Designing an antibody Fv against a DUF3599 family protein

The site on this Clostridium DUF3599 family protein poses a mixed chemical problem. It is mostly beta strand, with threonines, valine and isoleucines interspersed among charged side chains. A binder has to cover the nonpolar patches while finding partners for the polar groups it shields from water.

Target sequence: MKHNDKLVITRTSTVKDPATHIVKPVTETFPSTGFYSCRLGRANGSLVQMSPQGTFIQQLKLYVPDVNANVKAGDIATINGTTRYIVSNPYKPNNHHIEADVTYKEEV

Starting Fv: VH: QVQLVQSGAEVKKPGSSVKVSCKASGGTLSNYAVSWVRQAPGQGLEWMGGIIPIFGTINYAQKFQGRVTITADESTSTAYMELSSLRSEDTAVYYCARGPSFEYHYFDIWGQGTMVTVSS VL: DIQMTQSPSTLSASVGDRVTITCRASRDIYGFLAWYQQKPGKAPKLLIYLASKLQSGVPSRFSGSGSGTEFTLTISSLQPDDFATYYCQQDWSPRGLTFGGGTKVEIK

Binding judgments here come from scoring predicted structures, so both structures and outcomes are computed rather than measured. Binder residues carry H: or L: for the heavy or light chain, target residues have no prefix, and numbering runs sequentially along each chain. Each step is compared with the reference, the best design so far, which is initially the starting Fv.

The first step, H:H105Y/L:D91Q, weakens predicted binding. In the reference, H:His105 hydrogen-bonds to the backbone of Gly81, and the backbone of L:Asp91 bonds to Arg84. The variant cannot be placed reliably on the target, so the fate of those bonds is unknown.

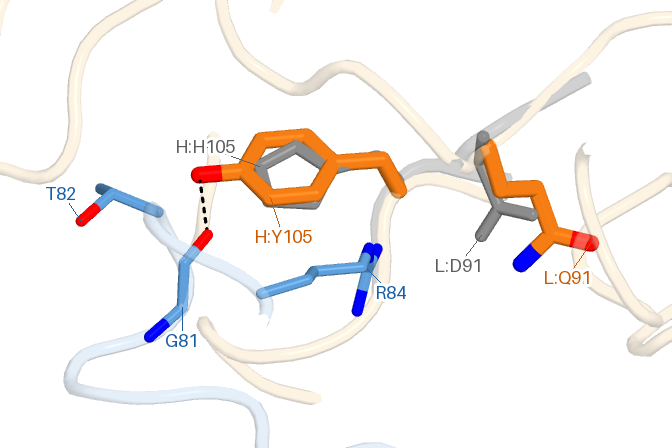
H:H105Y/L:D91Q near Gly81, Thr82 and Arg84, with old side chains gray, new ones orange and target residues blue. Here and below, any dashes link polar atoms that lie close in one sampled model; some don't hold up in repeat predictions, and the text doesn't count them.

Next, H:Y104S/L:W92Q scores far below the reference. H:Tyr104 only grazes Val8 and Thr29, while L:Trp92 packs against Ile76 and Arg84 and hydrogen-bonds to Arg84 through its backbone. Losing two large rings plausibly costs buried surface, but the variant's pose is too uncertain to confirm this.

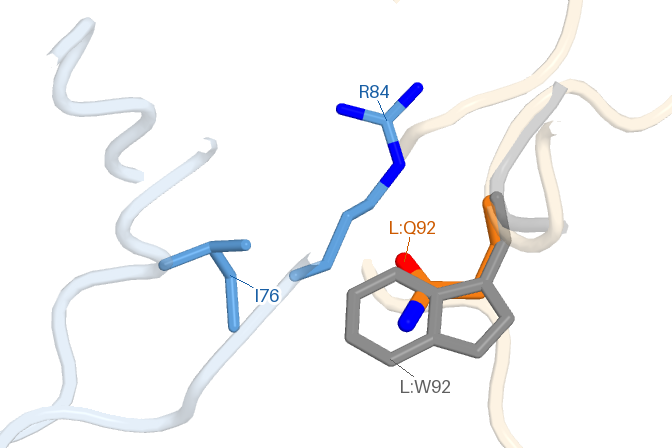
L:W92Q near Ile76 and Arg84, with the variant laid onto the reference pose.

With H:H105Y/L:P94S, predicted binding is much weaker. L:Pro94 rests against Thr82 and Arg84, and serine lacks its rigid, nonpolar ring. The histidine that bonds to Gly81 is also replaced, and again no dependable pose emerges.

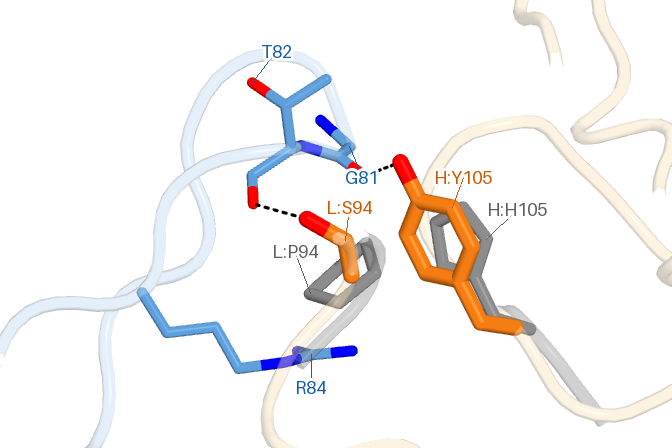
H:H105Y/L:P94S beside Gly81, Thr82 and Arg84.

H:F55Q/H:H105S is predicted to impair binding severely. It removes both the ring that lies against Lys6 and Asn80 and the histidine at Gly81, leaving the pose unresolved. All three variants lacking H:His105 score lower, although each carries a second substitution that could be responsible.

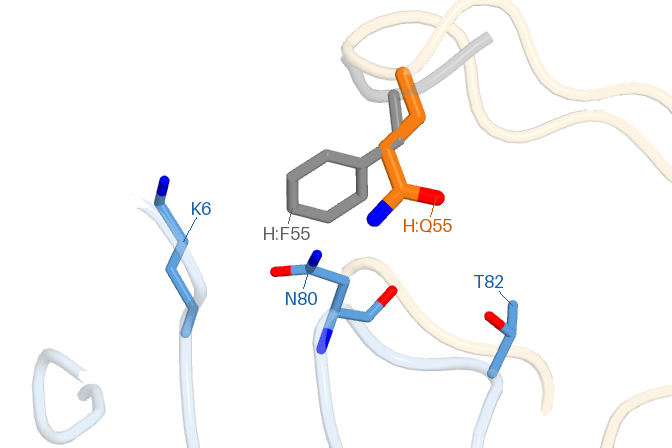
H:F55Q near Lys6, Asn80 and Thr82, with the variant laid onto the reference pose.

H:E103N/L:R95K scores above the starting Fv and becomes the reference. H:Glu103 packs only against Val8, whereas asparagine also reaches Thr78 and gains a backbone hydrogen bond to Arg84. L:Lys95 gives up the arginine's hydrogen bond to the target's Tyr104 and just brushes Thr82 and Thr83. Removing a charge beside nonpolar Val8 may help, but the two effects cannot be separated.

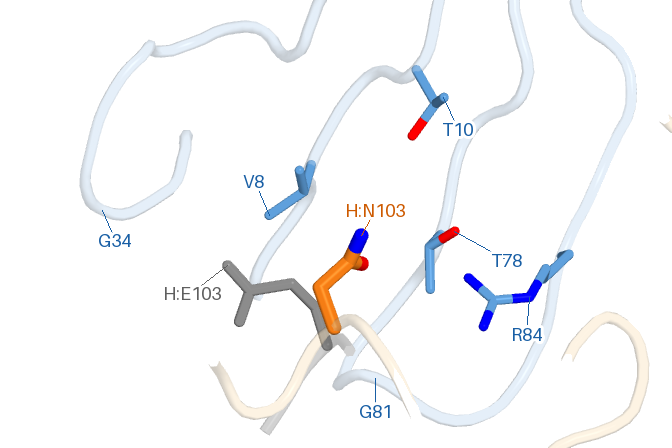
H:E103N among Val8, Thr10, Thr78, Gly81 and Arg84.

Predicted binding falls sharply with H:F55L/L:Y30F. Leucine still meets Lys6 and Asn80, while L:Phe30 keeps the tyrosine's contact with Ile86 but loses Ile76. Both substitutions look conservative, yet together they may loosen the packing.

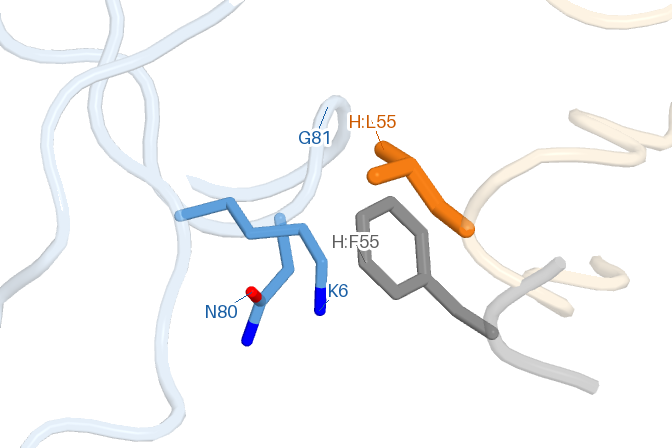
H:F55L next to Lys6, Asn80 and Gly81.

L:Y30R/L:F32H leaves predicted binding far weaker. L:Tyr30 covers Ile76 and Ile86, and L:Phe32 lies against Thr10, Ile76 and Arg84. More polar replacements probably suit these isoleucines poorly, though the model offers no trustworthy pose to inspect.

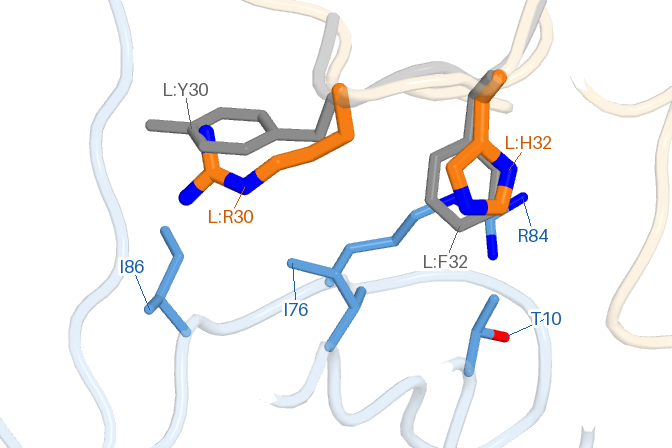
L:Y30R/L:F32H near Thr10, Ile76, Arg84 and Ile86, with the variant laid onto the reference pose.

H:N103A/L:S93K is predicted to improve binding, and both substitutions are carried forward. Alanine loses Thr78 but keeps Val8 and the bond to Arg84, which uses the binder's backbone and so needs no polar side chain. L:Ser93 has no consistent partner, whereas lysine forms a salt bridge with Glu106. That charge pair is a likely contributor, though it is not tested alone.

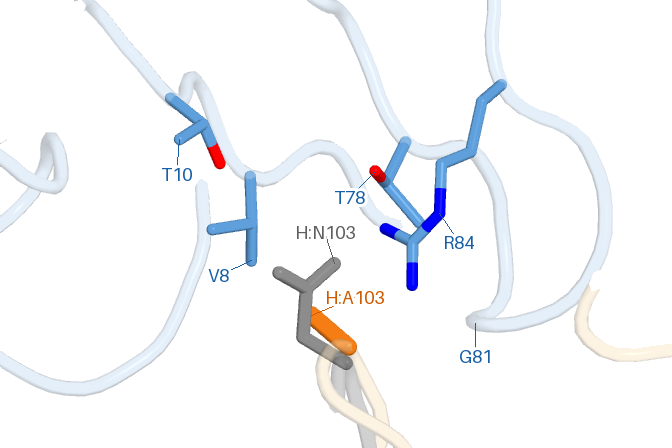
H:N103A among Val8, Thr10, Thr78, Gly81 and Arg84.

The single substitution H:F102S greatly weakens predicted binding. The phenylalanine spans Lys6, Val8, Phe35, Asn80 and Gly81, while serine scarcely reaches Gly81. H:Phe55 picks up Phe35 and Gly81, but L:Lys53 loses its hydrogen bond to the Thr27 backbone. The neighboring ring apparently cannot make up for so much lost packing.

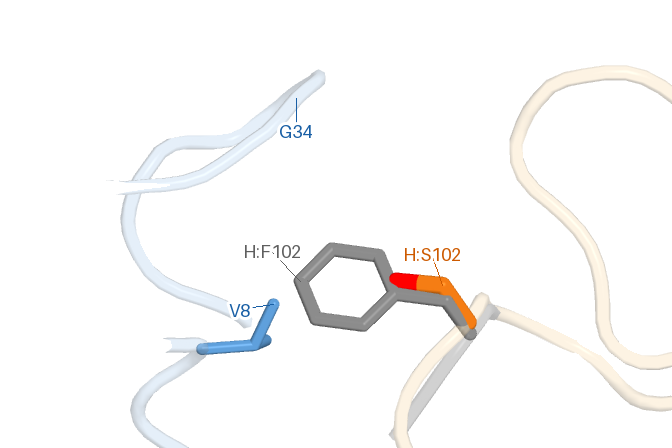
H:F102S near Val8 and Gly34, with the old binder laid onto the new pose.

H:I52A/L:D91Y scores well below the reference. Alanine no longer holds the isoleucine's contact with Gly81. In the current reference, L:Asp91 makes a salt bridge to Arg84 as well as its backbone bond, and tyrosine preserves only the latter. H:Tyr104 also loses a hydrogen bond to Thr29, so both packing and polar losses could contribute.

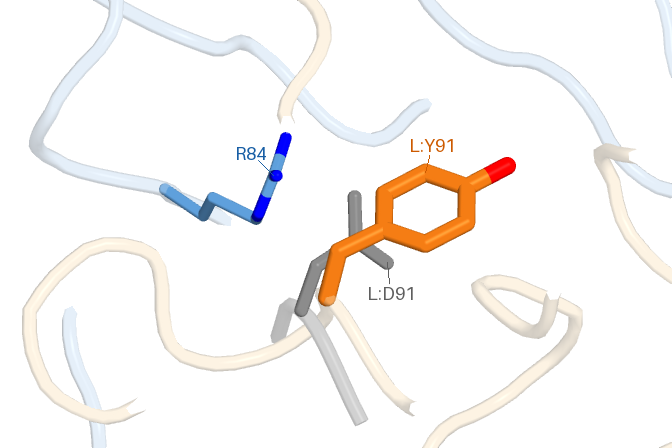
L:D91Y beside Arg84.

For H:Y104T/L:D91Q, predicted binding is much weaker. H:Tyr104 now packs against Val8, Thr10 and Thr29 and hydrogen-bonds to both threonines, but the shorter H:Thr104 only skims Thr29 and Arg84. Neutral glutamine keeps the backbone bond to Arg84 without the salt bridge. L:Ser67 gains Pro25, while H:Phe102 loses Val8 and L:Tyr30 loses Ile86, suggesting that the disturbance spreads.

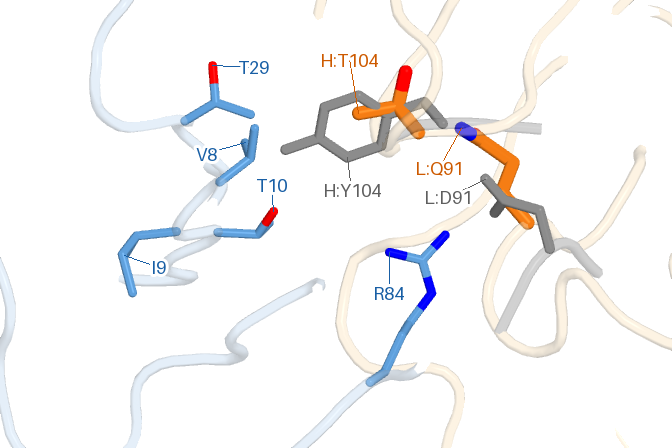
H:Y104T/L:D91Q with Val8, Thr10, Thr29 and Arg84.

H:A103D/L:D91M is predicted to impair binding greatly. Aspartate stays against Val8 but loses the backbone bond to Arg84, a bond that the original glutamate also lacks. Methionine keeps its own backbone bond but cannot form the salt bridge, and H:Phe102 again loses Val8. An acid appears poorly suited to H:103, although either substitution could explain the drop.

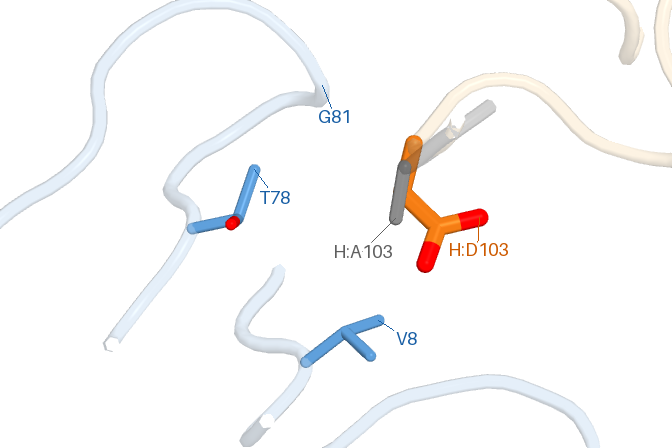
H:A103D near Val8, Thr78 and Gly81.

On its own, H:F55L gives weaker predicted binding. Leucine touches Lys6 and Asn80 just as phenylalanine does, so the contacts do not explain the result. A flat ring may simply cover this surface better than a branched chain.

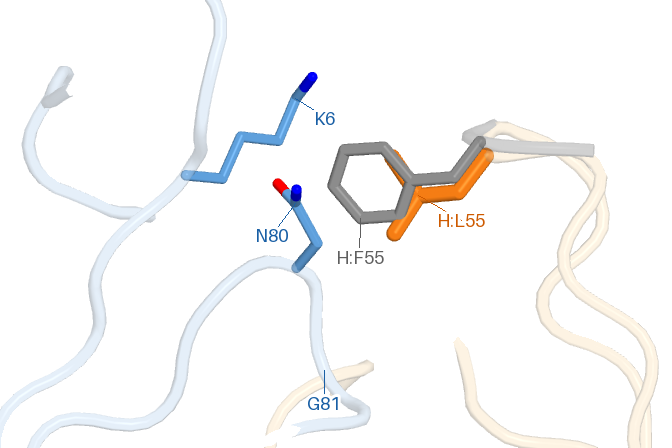
H:F55L alongside Lys6, Asn80 and Gly81.

L:L50S scores below the reference. Leucine packs against Thr27, which serine hardly reaches, and H:Tyr104 loses its hydrogen bond to Thr10. Threonine has a methyl group as well as a hydroxyl, which may be why a nonpolar neighbor suits it.

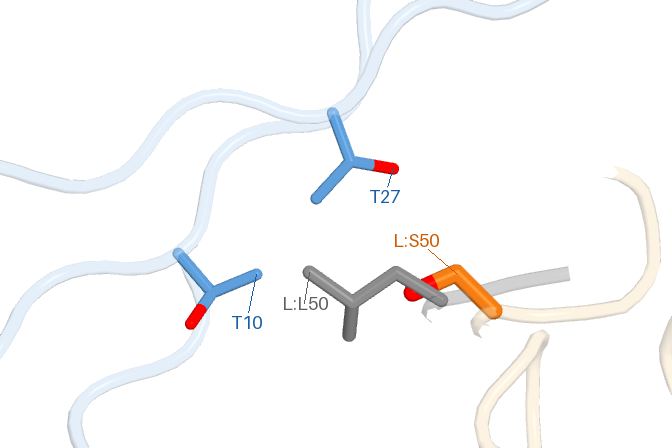
L:L50S near Thr10 and Thr27.

With L:D91E, predicted binding is stronger, and this design becomes the reference. Glutamate makes the same backbone bond and salt bridge to Arg84 as aspartate, so the gain involves no new contact. Its extra methylene may let the charges meet at a better angle or distance. Glutamine has similar length and appears only in lower-scoring pairs, which is consistent with the charge mattering.

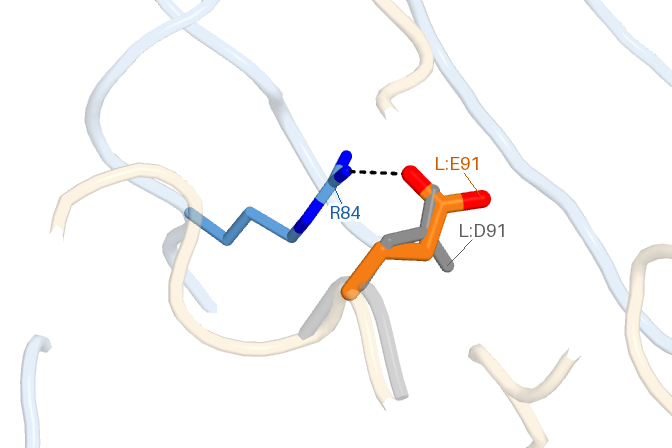
L:D91E beside Arg84.

L:P94R is predicted to weaken binding substantially. Arginine keeps the proline's contact with Thr82 but loses Arg84. Although L:Tyr30 regains Ile76, H:Phe102 loses Val8 and H:Tyr104 loses its hydrogen bonds to Thr10 and Thr29. Charge repulsion may contribute, but the earlier serine variant, though paired with another substitution, is also consistent with a need for proline's compact, rigid shape.

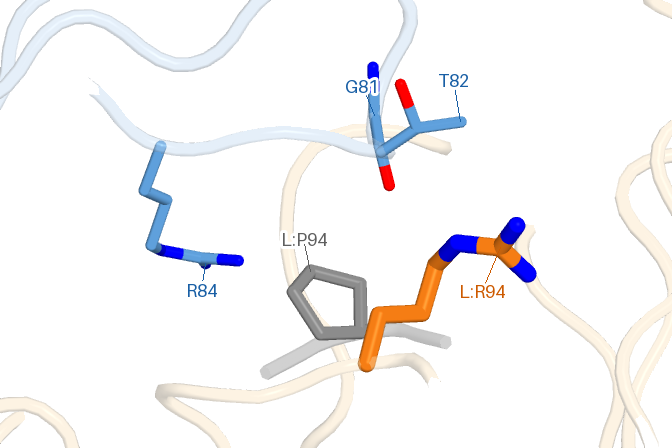
L:P94R near Gly81, Thr82 and Arg84.

The best design overall carries H:E103A/L:D91E/L:S93K/L:R95K. Its predicted binding is far stronger than that of the starting Fv, and its interface is modelled with confidence.

Final Fv: VH: QVQLVQSGAEVKKPGSSVKVSCKASGGTLSNYAVSWVRQAPGQGLEWMGGIIPIFGTINYAQKFQGRVTITADESTSTAYMELSSLRSEDTAVYYCARGPSFAYHYFDIWGQGTMVTVSS VL: DIQMTQSPSTLSASVGDRVTITCRASRDIYGFLAWYQQKPGKAPKLLIYLASKLQSGVPSRFSGSGSGTEFTLTISSLQPDDFATYYCQQEWKPKGLTFGGGTKVEIK

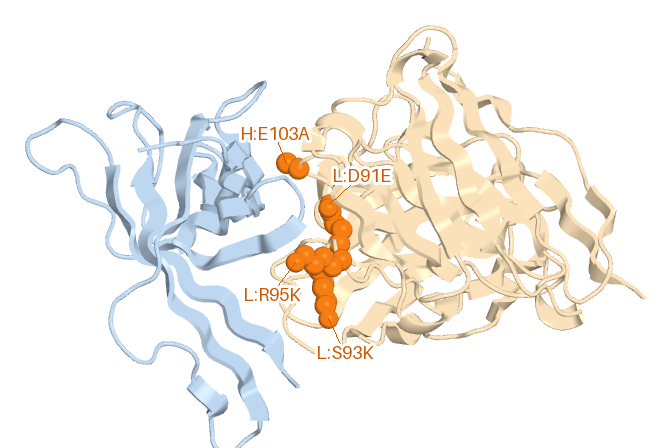
The whole final complex, with the target pale blue, the binder pale orange and side chains that differ from the start as orange spheres.

The predictions favor a binder organized around Arg84. It receives backbone hydrogen bonds from H:103, L:91 and L:92, packing from L:Phe32, L:Trp92 and L:Pro94, and a salt bridge from L:91, where glutamate outscores aspartate. Nearby, the favored design has a small neutral residue at H:103, a lysine at L:93 facing Glu106 and a lysine at L:95 against Thr82, though these arrive only in paired substitutions.

Around that center, the predictions favor broad nonpolar coverage. Single substitutions support phenylalanine at H:102 over Lys6, Val8 and Phe35, phenylalanine at H:55 against Lys6 and Asn80, leucine at L:50 on Thr27, and proline at L:94. Paired substitutions give less direct support for aromatics at L:30, L:32 and L:92 over Ile76 and Ile86, for H:Tyr104 bonding to Thr10 and Thr29, and for H:Ile52 and H:His105 at Gly81. The models disfavor shrinking these packing residues or making them more polar, and putting arginine at L:94. More tentatively, they disfavor removing the negative charge at L:91 or placing one at H:103.